Side-chain swaps in a minibinder for a DUF2911 protein

The target was a DUF2911 domain-containing protein from unclassified Acidobacteriota, possibly just one domain of it: MMMKRIAIAAVACGLAAPAFAQNNLRDEVTATVAGKAVAIEYGRPSLKGRDMLAQADIGKPWRMGADAATSLKTEADLTFGAVSVPKGEYILKATKVADNQWQLNVLSKADNSKVADIPLTASKLDTSQETFTIDLKGDKEKGEFSMAWGSTALKASFTGK

The starting design was a 77-residue minibinder: SRVRLSPEALRLLEKFLRKANPPEEVEEFVEEMLREGSVPEAAREAFIRYLEEKGEEKFGFFSEEDRERLLEVLRSQ

Folding the sequences together gives this model.
């Protein structure tokens, strides 16, 4: 009796080779800012006892999720401090630039060229966030982006128009 | 038949579990490879195909360099 199922065992029978399933949960988070929609779609991996964000290599962009790319769709022109992200569709990544110093990377969906790097404010969570979670909050023209995983929370405030 | 895994393959597979954060089915498969120190030949070939996906960082913090090295080691017997 096998202790664990191996999804690829059928390959030995000459059938088409099965692909491993790569399905973490996916979710879409939305907010309304200045009466306009802002949405992020992303994969939601779980820690399962691992130190995930602590293991990030400095300077290497991370897809900020799992499986398919993390996308941003915004009907509003967004401003994060001095950084502008016009309305449109983008790919998001996150880069650790030093211990406890992260940035949100906004890339063109068309060609992956860099549109913006947005500093993120790090804080420590008292209770570990098991499943990677992105949140968006909106209050009139003001918004907040956040993500949390393990003991790390990363945030950026923005305004929309 | 089963293929014996080299010490380097085992180290990279352990690193994969820590850094790639794979789906449960892949995690269980890699844990079995680590436990057995070997893998059925057909399963090795399927896992190689799984690792060969290009152009994306779909393996969490498991680097492209580590992925390429693991592929090299797995393709050798």

The site took in a helical stretch of the target around A16 and F20, the loop at Q22 to N24, and a region from P45 to D67 mixing charged and greasy side chains, along with strand residues K93 and W149. Every structure here, and every rise, fall or standstill in binding, was computed rather than measured. Each variant was compared with the parent, the best design up to that point.

At the outset, binder V26, F29, F47 and Y50 lay against target F20. Binder N21 touched target P45, M52 and W149, while binder F61 rested on target M52, L53, A56 and W62. Binder E27 formed salt bridges with target K48 and R50.

The first swap was F29Y, and predicted binding stayed put. Tyrosine adds a hydroxyl to the phenylalanine ring, and either ring, in the binder's second helix, lay against target F20. The pose shifted with no net benefit, so the starting design remained the parent.

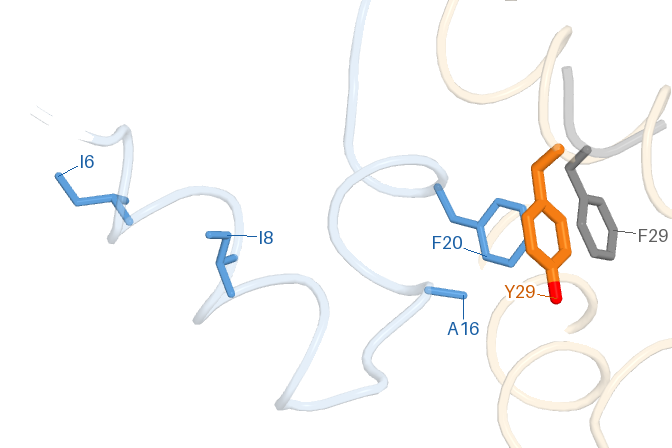
F29Y near target A16 and F20, with the old side chain in gray, the new one in orange and the target's residues in blue. Here and below, any dashes link polar atoms that lie close in one sampled model; the discussion ignores those that don't recur across predictions.

With the binder carrying E25R, affinity was expected to hold steady. The glutamate, also in the second helix, had no lasting contact. Arginine reached target A19 and Q22 and made a backbone hydrogen bond with Q22, and in the shifted pose binder F61 met target Q55. The added contacts brought no clear gain, and the swap was left out.

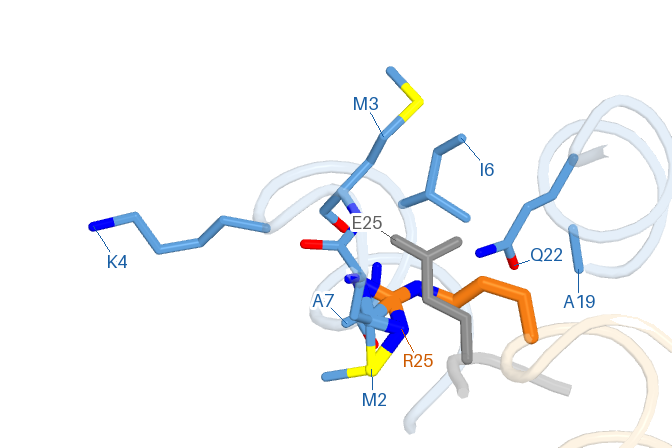
E25R with target residues including A19 and Q22.

With N21T adopted, the target was predicted to be held more tightly. The asparagine, in the loop after the binder's first helix, had touched target P45, M52 and W149 and hydrogen-bonded to the backbone of S46. Threonine kept P45 and made a backbone hydrogen bond with target N24. As the pose shifted, binder A20 gained a backbone hydrogen bond with target R50, and binder E27 lost its salt bridge to that arginine. The compact, branched side chain may have seated the loop better. This variant became the parent.

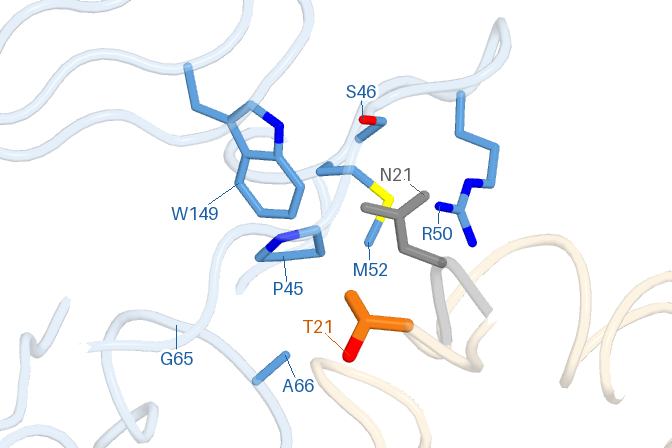
N21T among target P45, S46, R50, M52 and W149.

The outcome of F29Y on this new parent was a large loss of predicted binding. Phenylalanine had still rested on target F20, but the tyrosine variant could not be placed reliably, leaving no contacts to explain the drop. The swap was discarded.

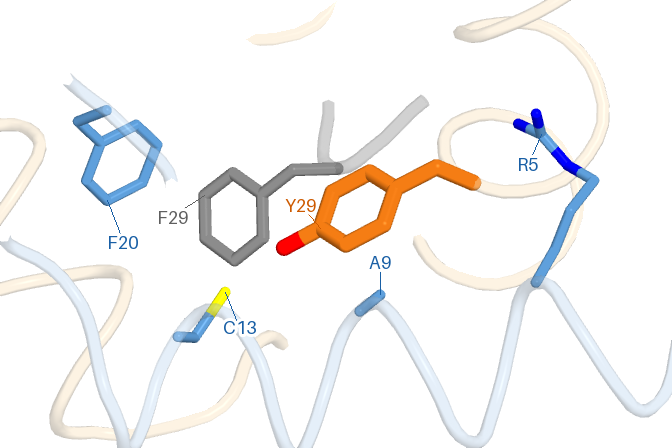
F29Y laid onto the parent's pose, near target C13 and F20.

Next came K19V, and predicted binding went down sharply. The lysine, at the end of the binder's first helix, had only grazed target M52 and Q55, and the variant had no trustworthy pose. Valine is shorter, uncharged and less comfortable in a helix, any of which might have mattered. The lysine stayed.

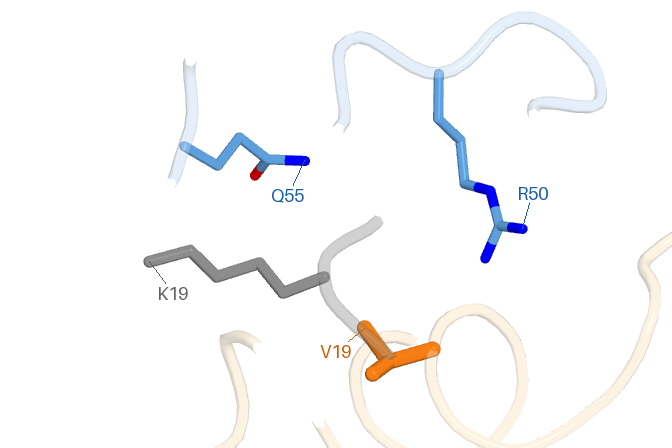
K19V laid onto the parent's pose, beside target R50 and Q55.

When the binder carried P22E+E25R, its modelled affinity rose. In the binder's loop, proline had brushed target N24 and R50, while glutamate brushed N24 and K48. Position 25 lay against target Q22 and made a backbone hydrogen bond with it both before and after. Elsewhere, binder E27 regained its salt bridge to target R50, binder K54 formed one with target D67, and binder F61 lost target L53. An acid plausibly suited the positive surroundings of K48 and R50, but neither swap was tested alone on this parent. Both were carried forward.

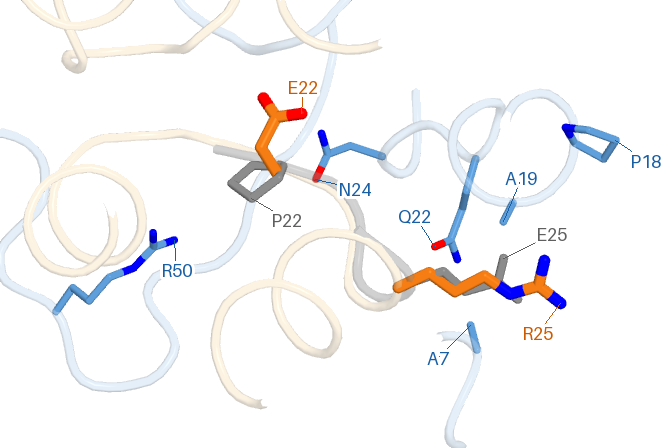
P22E+E25R with target A19, Q22, N24 and R50.

Adopting K19V+K58H left the target held far more weakly in the prediction. Binder K19 had by now been lying against target Q55 and hydrogen-bonding to its backbone, and binder K58, in a loop, had rested on target R63. No dependable pose emerged. Valine's side chain cannot donate that hydrogen bond, and its earlier result made it the likelier cause. The pair was rejected.

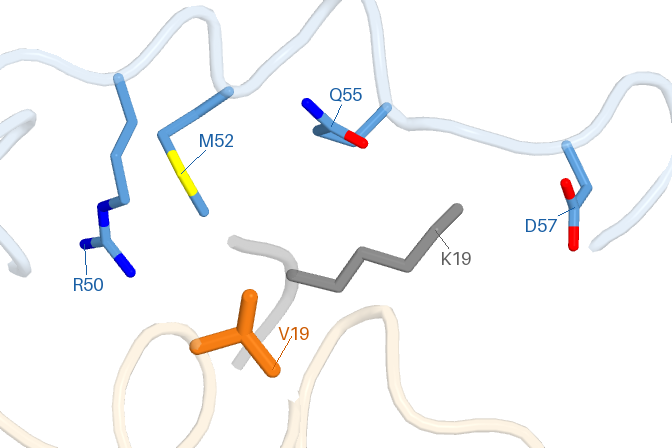
The K19V swap of this pair laid onto the parent's pose, near target R50, M52, Q55 and D57.

The outcome of E32R was no real change in computed binding. Neither side chain at this second-helix position kept hold of the target, which probably explained why reversing the charge mattered so little. The parent stood.

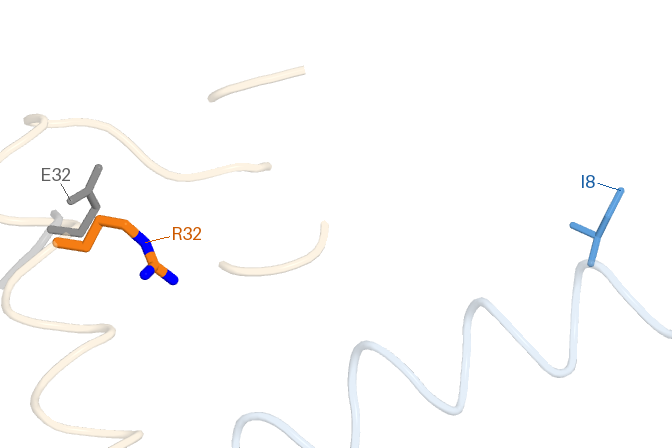
E32R with target I8.

For K58H alone, predicted binding went up. The lysine had lain against target R63, whereas histidine lay against target D67, and the salt bridge from binder K54 to D67 disappeared. Taking a positive charge away from an arginine may have helped, since histidine is mostly neutral. The gain also pointed to valine as the trouble in the earlier pair. This variant became the parent.

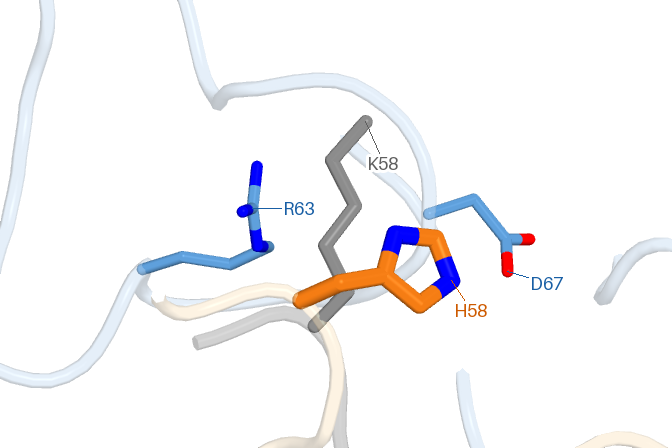
K58H beside target R63 and D67.

With the binder carrying E57M, affinity was expected to fall steeply. This loop glutamate had made a backbone hydrogen bond with target R63 and a salt bridge with target K93. Methionine kept the former but had no charge for the latter, suggesting that the salt bridge was valuable. The glutamate was retained.

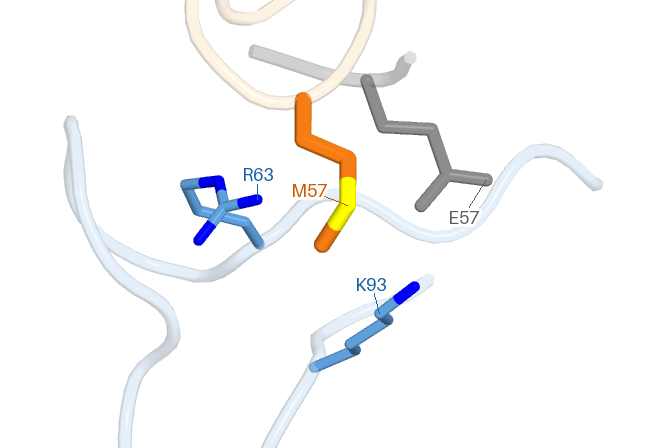
E57M with target R63 and K93.

Under R18K+F61R, the modelled hold on the target was much weaker. Binder R18, in the first helix, had made only glancing contact with target R50, M52 and Q55. Binder F61 had nestled among target M52, L53, Q55, A56 and W62. The variant found no convincing pose. Putting a charge into that largely greasy patch seemed the likelier problem, though the swaps were never separated. Neither was kept.

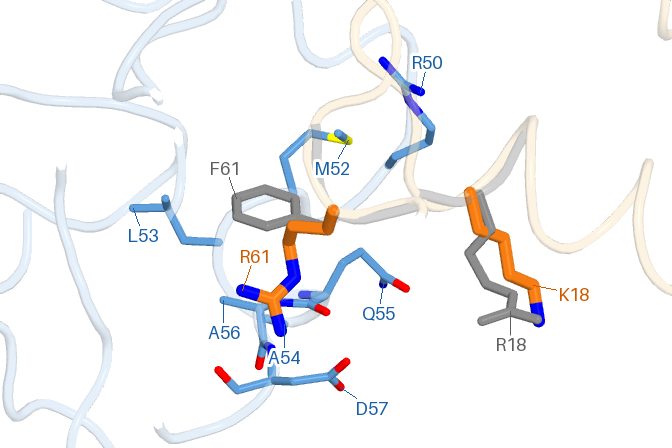
R18K+F61R laid onto the parent's pose, near target R50, M52, L53, Q55 and A56.

The outcome of F47W+E57R was a large predicted loss of binding. Tryptophan in the binder's third helix met target F20, as phenylalanine had. Arginine at 57 lost the bonds to target R63 and K93 and merely skimmed R63 and D67. Binder R25 picked up target P18, but binder E24 lost its backbone hydrogen bond with target Q22, and binder H58 left target D67. The result fitted a need for an acid at 57, although the tryptophan's share was unknown. The pair was dropped.

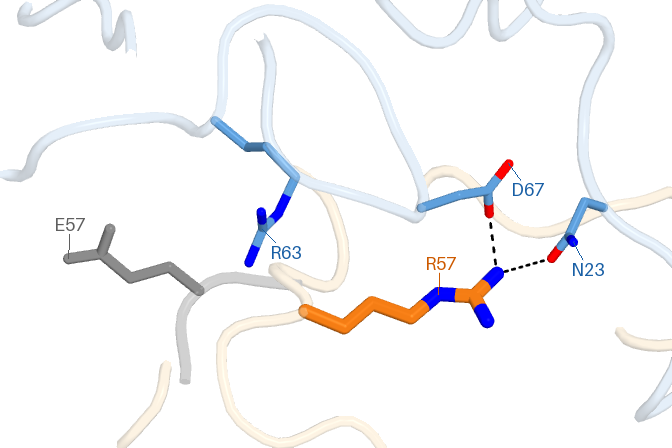
The E57R swap of this pair, with the old binder laid onto the new pose, near target N23, R63 and D67.

F29Y returned on the current parent, and predicted binding went down. Phenylalanine had touched target A16 and F20, but tyrosine kept only F20. Binder E24 and R25 lost their backbone hydrogen bonds with target Q22, and R25 came off target A19. The hydroxyl may have nudged the second helix out of place, a cost the starting pose had apparently escaped. The swap was set aside.

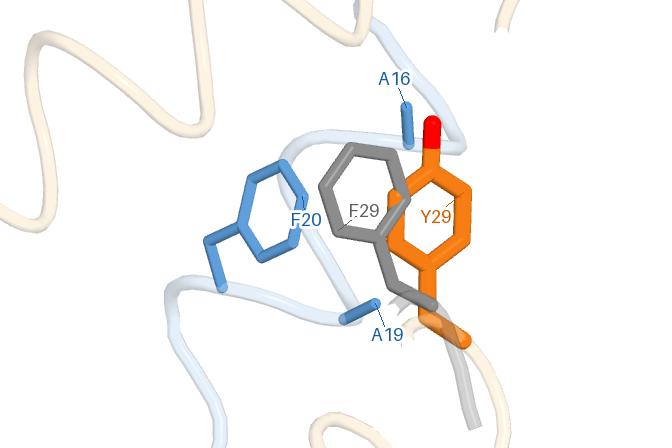
F29Y against target A16, A19 and F20.

When the binder carried E22P+F29Y, its computed affinity fell a long way. Binder E22 had made a backbone hydrogen bond with target K48, while the restored proline only grazed target N24 and R50. Tyrosine kept both target A16 and F20 this time, but binder K19 came away from target Q55 and binder E27 lost its salt bridge to target R50. The drop exceeded that for F29Y alone, suggesting that E22 helped organize this region. The parent was unchanged.

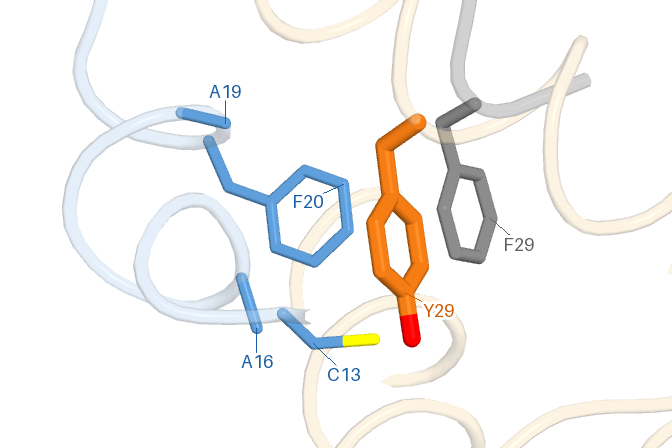
The F29Y swap of this pair near target C13, A16, A19 and F20.

With E24L adopted, the target was expected to be held far more weakly. The glutamate, at the start of the binder's second helix, had made a backbone hydrogen bond with target Q22. Leucine lost it and only brushed target Q22 and K48. A greasy side chain probably suited these polar neighbors poorly, and it was not kept.

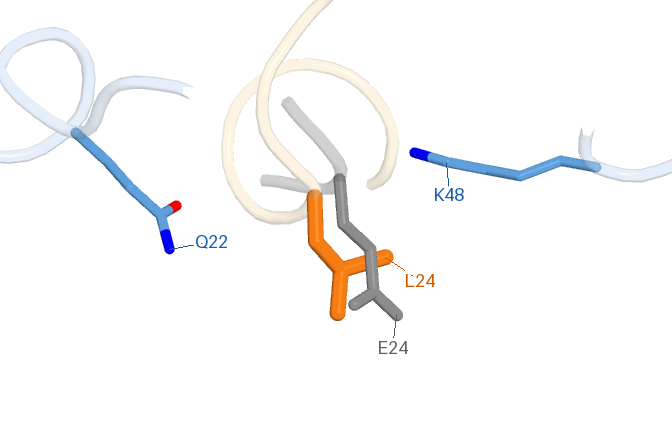
E24L beside target Q22 and K48.

The outcome of T21I was a steep loss of modelled binding. Isoleucine kept target P45 and reached M52, W62 and W149, but gave up threonine's backbone hydrogen bond with target N24. Binder K19 also lost its hydrogen bond to target Q55, and binder H58 its contact with target D67. The extra bulk may have filled the pocket at the cost of the loop's placement. Threonine stayed.

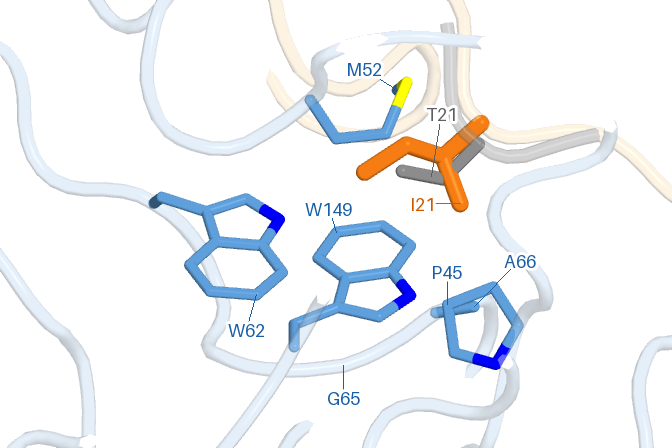
T21I among target P45, M52, W62 and W149.

For K19N+T21E, predicted binding went far down. Binder N19 hydrogen-bonded to target Q55 but lacked lysine's packing against it. Binder E21 kept target N24 and P45, touched W62 and W149, and hydrogen-bonded to W62, while binder F61 lost target Q55. Burying a charge among tryptophans could have been costly, but the contacts did not settle which swap was responsible. Both were discarded.

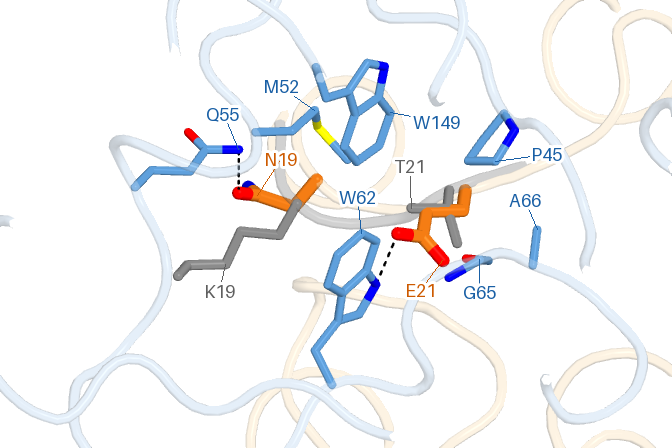
K19N+T21E with target P45, M52, Q55, W62 and W149.

With the binder carrying Y50E, affinity was predicted to drop heavily. The tyrosine, in the third helix, had been part of the cluster around target F20, and the variant could not be positioned with confidence. An acid was presumably a poor substitute for a ring beside that hydrophobic side chain. Tyrosine was retained.

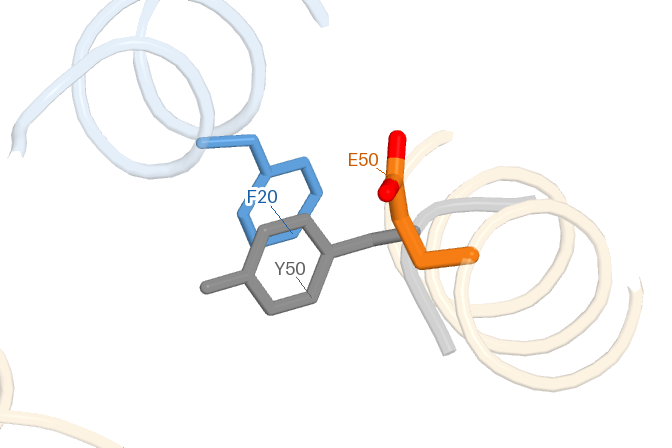
Y50E laid onto the parent's pose, next to target F20.

Adopting A46W greatly loosened the computed hold on the target. The alanine, also in the third helix, had lightly touched target A16 and F20, whereas tryptophan found no stable contact. The pose shifted, binder T21 and E24 lost their backbone hydrogen bonds with target N24 and Q22, and binder R25 left target A19. There was probably too little room for so large a ring, and the swap was rejected.

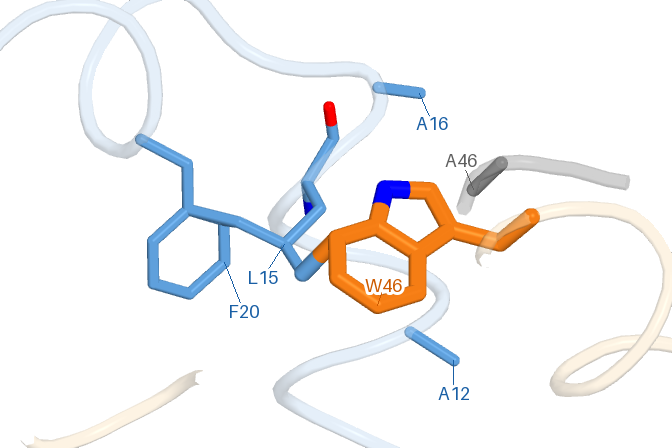
A46W near target A12, L15, A16 and F20.

The best design overall carried N21T+P22E+E25R+K58H. Its interface was confidently modelled, and it was predicted to bind far better than the starting design: SRVRLSPEALRLLEKFLRKATEPERVEEFVEEMLREGSVPEAAREAFIRYLEEKGEEHFGFFSEEDRERLLEVLRSQ

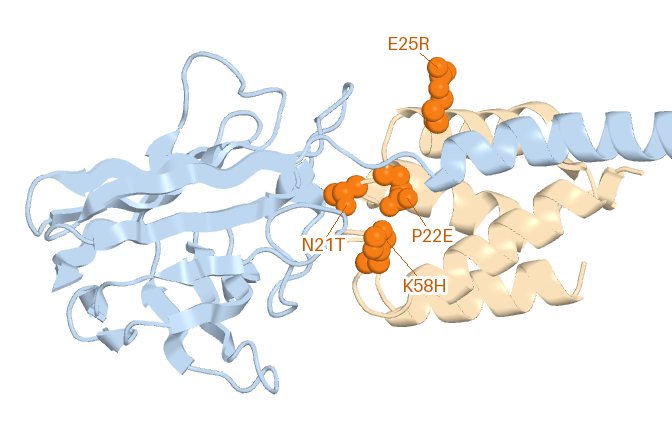
The whole final complex, with the target in pale blue, the binder in pale orange and the side chains that differ from the start as orange spheres.

The predictions favored a hydrophobic cradle for target F20, made of binder V26, F29, F47 and Y50, with a small residue at 46. They disfavored an acid at 50, tryptophan at 46 and, once the pose had moved on from the start, tyrosine at 29. Binder F61 covered the greasy patch at target M52, L53 and W62, though its replacement was tested only in a pair.

Along binder residues 17 to 25, the favored designs made a run of backbone hydrogen bonds with target Q22, N24, K48 and R50. This went with lysine at 19 facing target Q55, compact threonine at 21, glutamate at 22 and 24, and arginine at 25, which had been neutral alone. Valine at 19, isoleucine at 21 and leucine at 24 were all swaps to avoid, even where they touched more of the target.

Finally, the predictions favored acids opposite the target's positive charges, with binder E27 at target K48 and R50 and binder E57 at target K93, and histidine over lysine at binder position 58, near target R63 and D67.